# Reshaping a helical minibinder against CheW

The starting design was a 73-residue minibinder that laid two helices across the chemotaxis protein CheW from Campylobacterota. All structures and outcomes here were computed, with each change judged by how the modelled interface responded, and none was measured.

Target sequence: MENNRDKAVSSSKITEFMTFELGAMKYAIELPKIKEILTYPDNITTLPNTSKWVKGLINSRGEVVPILDIRIKFNTGPAVYDENTSIITVITEDKRMIGIVVDLVDDVQKLDTSMLAQVAEMGSAIPPKYLKGYVRLDNNQMLVIMDIERVVDKEELQD

Starting binder: NELEDELEFLIESARSNFEFILEILSKAYRRYEDSGGSEEDDEEFEKALEEFIEMMETSIERINELLEKIEKQ

A model of the two together, with the target as the first chain:
């Protein structure tokens, strides 16, 4: 029979990631950190006199979710709001539910995180302190792993 | 059980988000004061606060719904 534990218990660190695009680059966030993905809505409650990347608030299934446009924070490209524009709602370790705006959400990838390369200057507009590393996919595309906890840290909203 | 876990998460998330959003609003109000303010900005703050309060009330309703489901088990 059937001890499958040898295969399942390998030291490999396979994790699922949701992939998305900002400008010309592909990024990813660990799937367990993601609560949901929404189309960018028409009815954001705007907050006056905030940083430009703070778009406002939405009500998502009875939860109040701040919406932050990370394209503006990192100047990754034009912050166009069209039918592809998406909100990835993440849950932080301190239990905040926060929506980030991205150009396009792609799909889920299973990645071996022990294979992340640490080269920080790969042409990403996002500074290395906000990144965990990157992986070259089988189709020769680069996938940059974002440190979402660092990106949406409370200190990032300091004046 | 799953309902009780869901309730605990919802309560923790609501508390954390309310605290974070209040911090955002506090900073926005401080910038408004520093810039001299305007009648249009006053109205935007009032609207934002009213909508935030309604969102908090909706969160409380969701919590009460989960409590009722747990009591019916």
């Amino acid at each position: 029979m059937e001890n499958n534990r040898d295969k399942a218990v390998s030291s490999s660190k396979i994790t699922e990631f949701m992939t998305f695009e900002l400008g010309a680059m592909k990024y990813a966030i660990e799937l367990p950190k993601i609560k949901e993905i929404l189309t960018y809505p028409d009815n954001i409650t705007t907050l006056p006199n905030t940083s430009k990347w703070v778009k406002g608030l939405i009500n998502s299934r009875g939860e109040v979710v701040p919406i932050l446009d990370i394209r503006i924070k990192f100047n990754t490209g034009p912050a166009v709001y069209d039918e592809n524009t998406s909100i990835i709602t993440v849950i932080t370790e301190d239990k905040r539910m926060i929506g980030i705006v991205v150009d396009l959400v792609d799909d889920v990838q299973k990645l071996d995180t022990s294979m992340l390369a640490q080269v920080a200057e790969m042409g990403s507009a996002i500074p290395p302190k906000y990144l965990k590393g990157y992986v070259r996919l089988d189709n020769n595309q680069m996938l940059v792993i974002m440190d979402i906890e660092r990106v949406v840290d409370k200190e990032e909203l300091q004046d | 059980n799953e309902l009780e876990d869901e309730l605990e998460f919802l309560i923790e998330s609501a508390r954390s988000n309310f605290e974070f959003i209040l911090e955002i609003l506090s900073k926005a109000y401080r910038r408004y004061e520093d810039s001299g303010g305007s009648e249009e900005d006053d109205e935007e703050f009032e609207k934002a606060l009213e909508e935030f309060i309604e969102m908090m009330e909706t969160s409380i309703e969701r919590i009460n719904e989960l409590l009722e489901k747990i009591e019916k088990q």

On the binder's first helix, Phe20 sat among CheW's Pro66, Arg96, Ile98, Lys154 and Leu157, while Asn17 hydrogen-bonded to the target backbone. On the second, Phe52 and Met55 covered the target's strand residues Leu57 and Val64. Each mutant was built from, and compared with, the best design so far, called the incumbent.

1. E12L with M55R gave a large predicted loss. No reliable pose emerged, so the new contacts are unknown. Glu12 had only grazed CheW's Lys95, but Met55 had lain against its Leu57, Ile58, Asn59 and Val64. Forcing a charge onto that largely nonpolar surface is the likelier culprit, though neither substitution was tested alone.

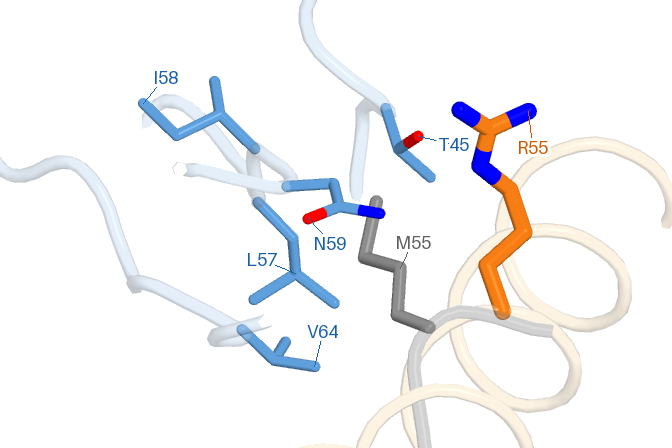
M55R laid onto the earlier design's pose near target Leu57, Ile58, Asn59 and Val64, with the old side chain gray, the new one orange and target residues blue. These views use one predicted model apiece and draw its polar contacts as dashes; the description keeps to bonds found in a majority of the models.

2. L10H, F20Y and S59N together left predicted affinity about the same, and the incumbent stayed. Tyr20 kept the phenylalanine's partners, and Asn59 preserved the serine's hydrogen bond to the backbone of CheW's Gly62. His10 barely reached the target's Glu63, where leucine had packed.

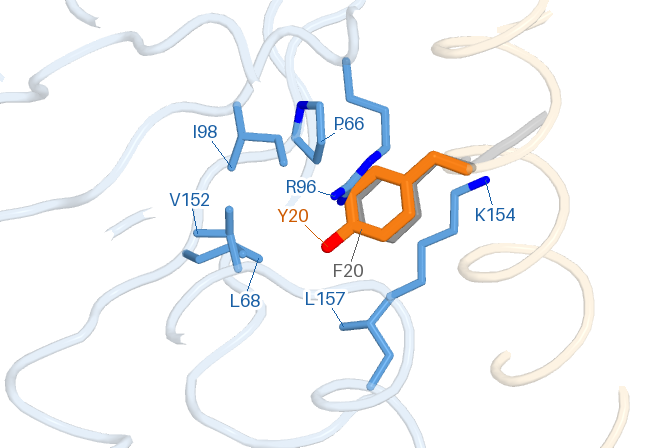
F20Y among target Pro66, Arg96, Ile98, Lys154 and Leu157.

3. With L10K and A28L, both on the first helix, predicted binding was far weaker. The complex could not be modelled confidently. Leu10 had rested on CheW's Glu63, and Ala28 had skimmed its Pro48–Thr50 loop. Leucine may have crowded that loop, but the lysine cannot be cleared.

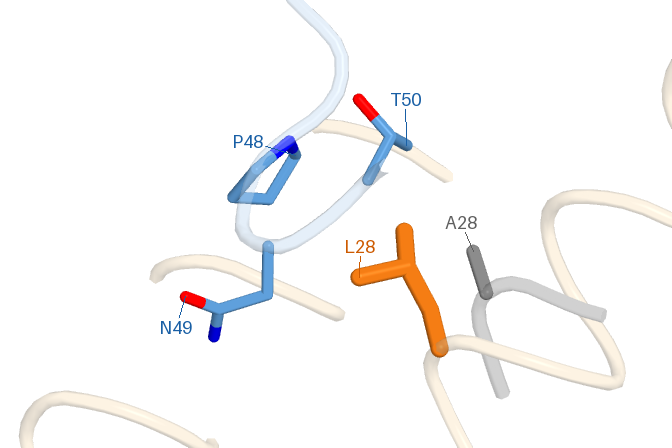
A28L beside target Pro48, Asn49 and Thr50.

4. Predicted affinity decreased sharply with F20V and F52G, and no dependable pose remained. Each helix gave up an aromatic ring, one from the site around CheW's Pro66 and Ile98, the other from its Leu57 and Val64. Valine and glycine probably left those surfaces poorly covered, and glycine also tends to destabilize helices.

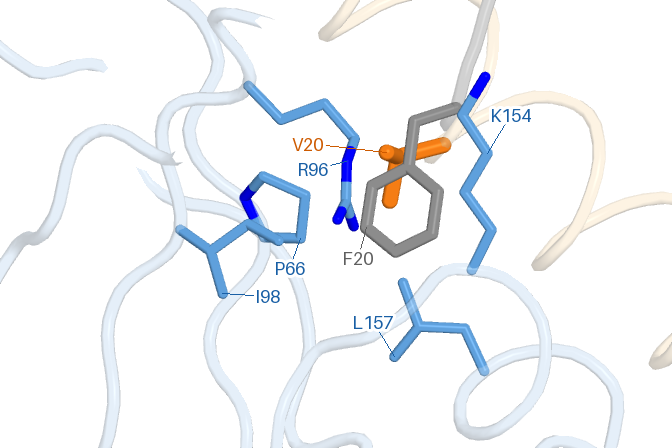
F20V near target Pro66, Arg96, Ile98, Lys154 and Leu157.

5. F20Y with E44R produced a predicted gain and became the incumbent. Tyr20 again held the same neighbors. On the second helix, Glu44 had simply leaned on CheW's Pro48, whereas the longer arginine also packed on Leu47 and hydrogen-bonded to Thr46 and the Leu47 backbone. That added grip is a plausible explanation, although the arginine was not tested separately.

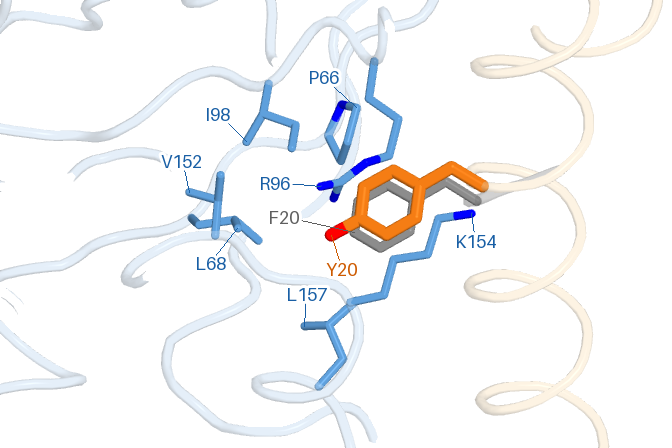
F20Y surrounded by target Pro66, Leu68, Ile98, Val152 and Leu157.

6. R62K, on the second helix, made no real difference to predicted binding and was set aside. Lysine maintained the arginine's salt bridge with CheW's Glu63 and added a hydrogen bond to its Arg61 backbone, while a few contacts elsewhere lapsed. Either positive side chain seemed adequate.

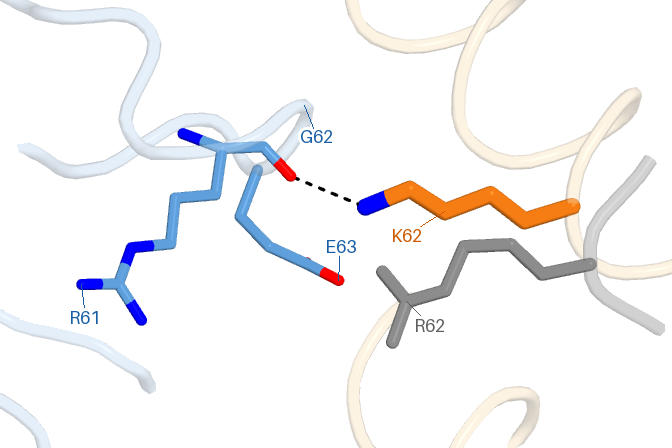
R62K next to target Arg61, Gly62 and Glu63.

7. Y32W decreased predicted affinity and was dropped. Both rings, late in the first helix, hardly touched CheW's Asn49, so direct contact does not explain the result. The effect may have been indirect, since the binder's Ser35, Arg44 and Phe45 each lost a contact with the same target loop.

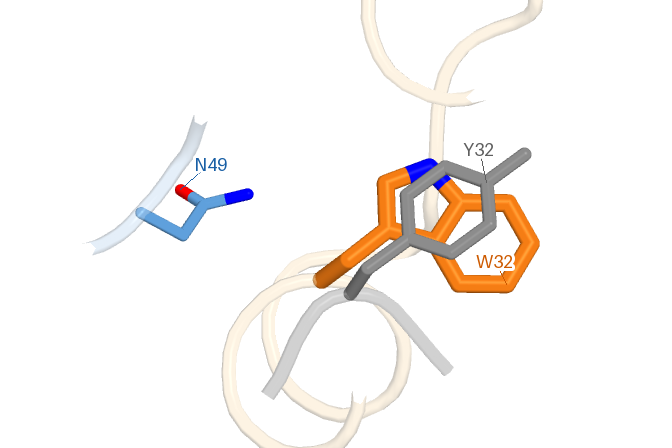
Y32W near target Asn49.

8. Predicted binding was essentially unchanged by E51A, leaving the incumbent in place. The second-helix glutamate had hydrogen-bonded to CheW's Thr45 and packed against Thr45 and Asn59, while alanine only brushed Val64. Those contacts apparently contributed little, perhaps because water competes well for such polar groups.

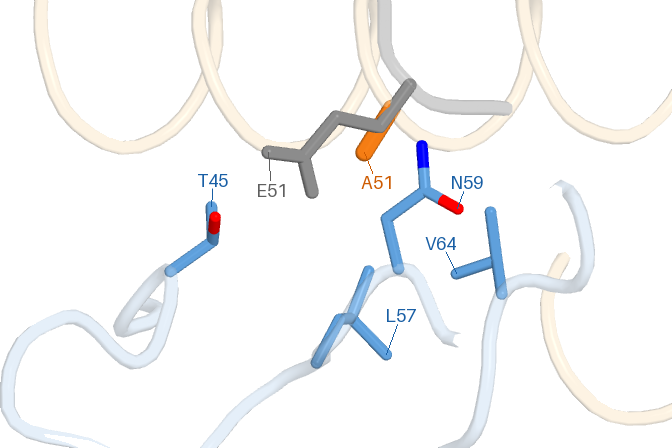
E51A with target Thr45, Leu57, Asn59 and Val64.

9. N17V and Y20L brought a large predicted loss. No trustworthy pose was found. Valine's side chain could not reproduce Asn17's hydrogen bonds to the backbone of CheW's Lys95 and Met97, and leucine lacked the broad ring that had spanned the target's Pro66, Ile98 and Leu157. Either change could have been responsible.

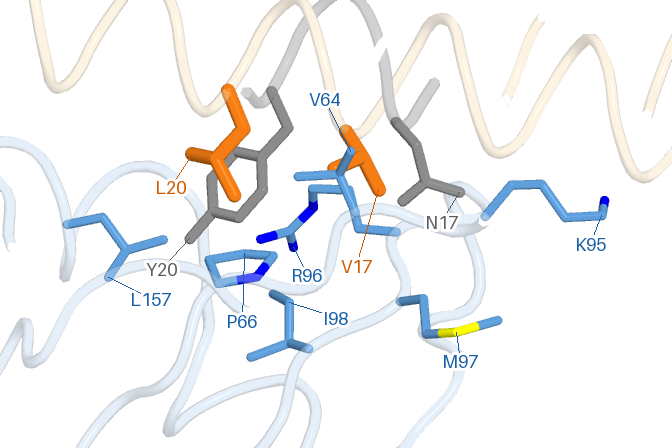
Y20L and N17V near target Pro66, Lys95, Arg96, Met97, Ile98 and Leu157.

10. E12Y with S13E left predicted affinity level, and neither was kept. Both first-helix positions still packed on CheW's Lys95, and the tyrosine also reached Asp94. Glu13 formed no salt bridge with the lysine, despite their opposite charges.

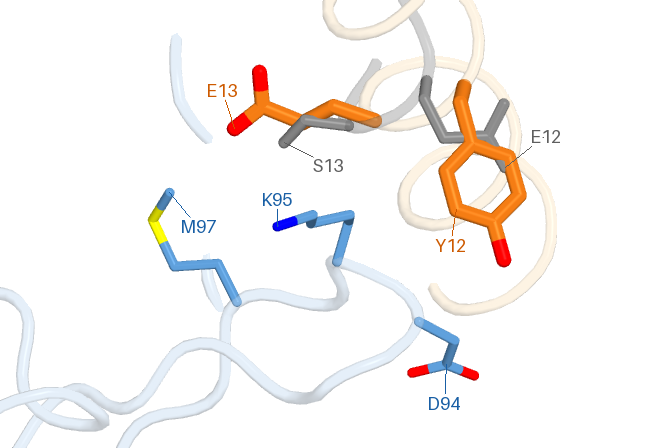
S13E and E12Y beside target Asp94, Lys95 and Met97.

11. N17T increased predicted affinity and became the incumbent. Threonine gave up the asparagine's contacts with CheW's Lys95 and Arg96, but kept the hydrogen bond to the Met97 backbone and now packed on Pro66. Its hydroxyl and methyl groups seem to suit a site with both polar backbone and a nonpolar ring. The binder's Phe9 and Phe18 also regained packing.

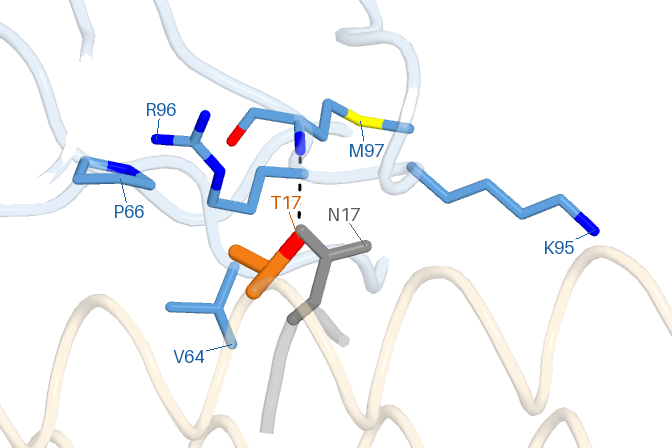
N17T among target Val64, Pro66, Lys95, Arg96 and Met97.

12. Predicted binding was weaker with E12Y, R44K and F45Y, so the incumbent stood. Position 12 stayed marginal, while positions 44 and 45 still packed on CheW's Pro48, with Tyr45 adding a hydrogen bond to its backbone. These contacts do not explain the decline, though elsewhere the binder's Tyr20 lost a hydrogen bond to the backbone of the target's Val152.

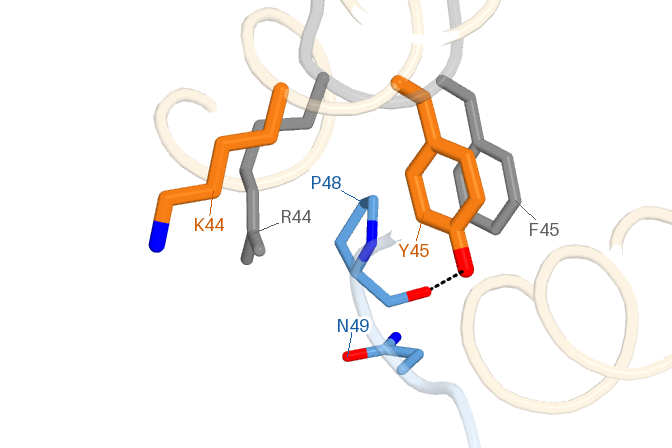
F45Y and R44K beside target Pro48 and Asn49.

13. A28V with S59N resulted in a predicted loss and was discarded. Valine traded the alanine's contact with CheW's Asn49 for Leu47, Pro48 and Thr50. Asn59 lost the bond to the target's Gly62, although it had made that bond in mutant 2, and the binder's Tyr20 again let go of Val152. Extra bulk at position 28 may have shifted the fit.

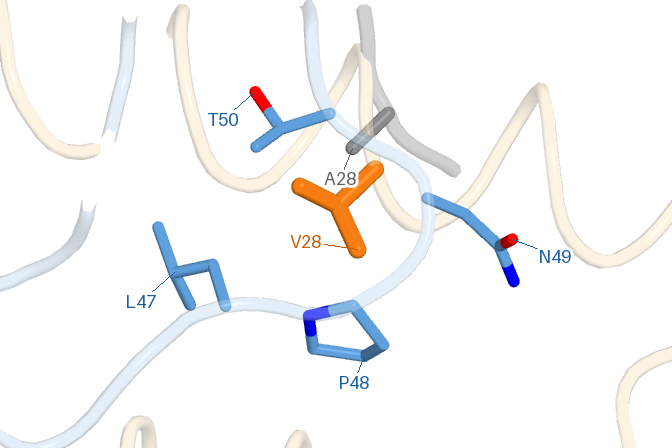
A28V against target Leu47, Pro48, Asn49 and Thr50.

14. S16A and I21V made predicted binding stronger, giving a new incumbent. Ala16 exchanged the serine's hydrogen bond to the backbone of CheW's Asp94 for packing on Lys95, while staying against Arg96. Val21 retained the target's Leu57 and Pro66 but released Val64. The contacts offer no clear reason, though smaller side chains may have helped the first helix settle.

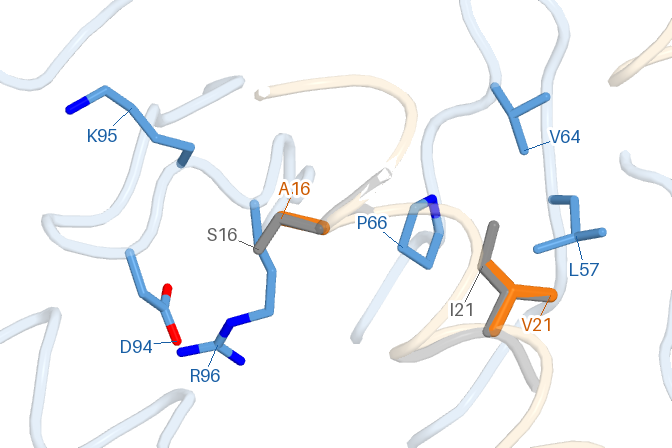
I21V and S16A with target Leu57, Val64, Pro66, Asp94, Lys95 and Arg96.

15. Predicted affinity increased with L25F and F45L, and both were carried forward. Leu25 had touched CheW's Leu47, whereas phenylalanine bridged Leu47 and Leu57. On the other helix, Leu45 kept the target's Pro48 but no longer reached Asn49. In effect the aromatic ring changed helices, plausibly covering the target's leucines better.

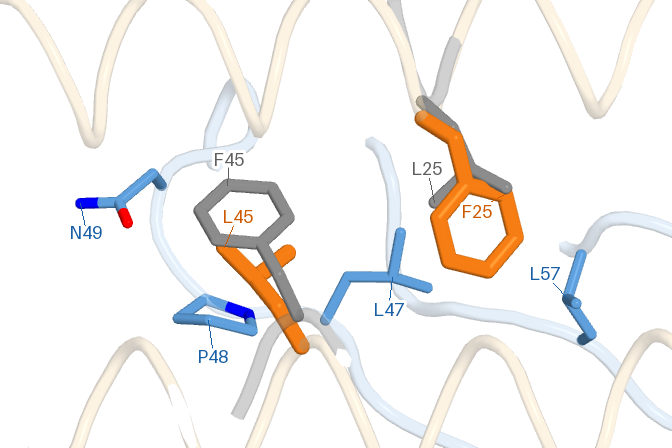
L25F and F45L near target Leu47, Pro48, Asn49 and Leu57.

16. K27I, S59T and R62K yielded a predicted gain and were adopted. Ile27 put a nonpolar side chain where lysine had met CheW's Leu157 and Gln158. Thr59 restored a hydrogen bond to the target's Gly62 backbone, Lys62 kept the salt bridge with Glu63, and the binder's Tyr20 regained its bond to Val152. R62K had earlier been neutral alone, which hints that the other substitutions mattered more.

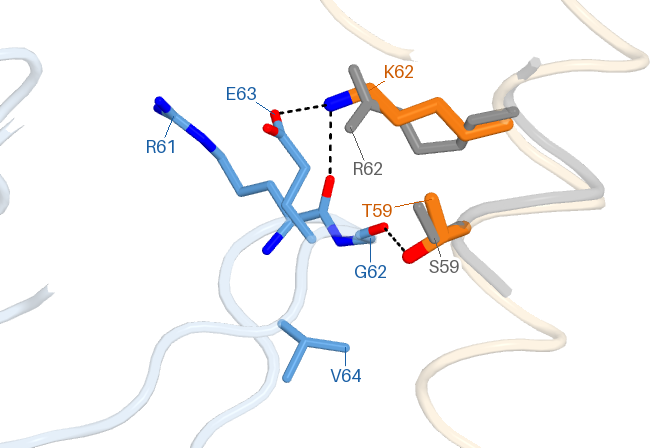
R62K and S59T beside target Arg61, Gly62, Glu63 and Val64.

Mutant 16 was the best design overall, with a confidently modelled interface and far stronger predicted binding than the start.

Final binder: NELEDELEFLIESARATFEYVLEIFSIAYRRYEDSGGSEEDDERLEKALEEFIEMMETTIEKINELLEKIEKQ

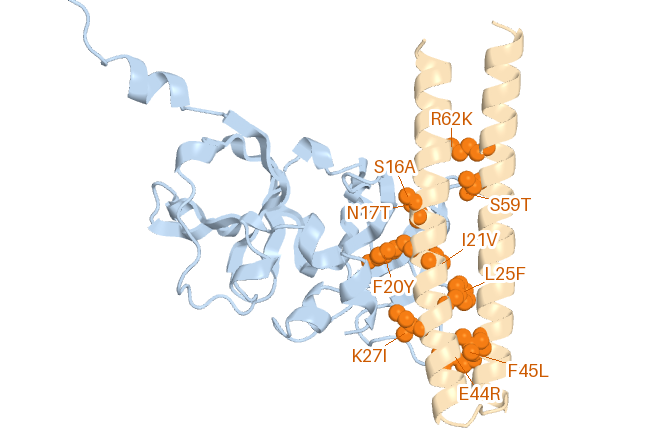
The final complex, with the target pale blue, the binder pale orange and side chains that differ from the start as orange spheres.

Against CheW, the predictions favor a nonpolar core with well-placed polar contacts around it. The core used an aromatic ring at binder position 20, facing the target's Pro66, Ile98 and Leu157, with Val21, Phe25, Phe52 and Met55 gathered over the target's Leu57. Threonine at binder position 17, the only substitution to bring a predicted gain alone, combined packing with a backbone hydrogen bond. Around this core, the favored design had a small residue at 16, isoleucine at 27, arginine and leucine at 44 and 45 against CheW's Pro48, a hydrogen-bond donor at 59 and a positive charge at 62 facing CheW's Glu63.

The predictions argue against tryptophan at binder position 32. Less certainly, since these changes came with others, they disfavor losing the rings at 20 or 52, putting valine at 17, charging 55 or enlarging 28.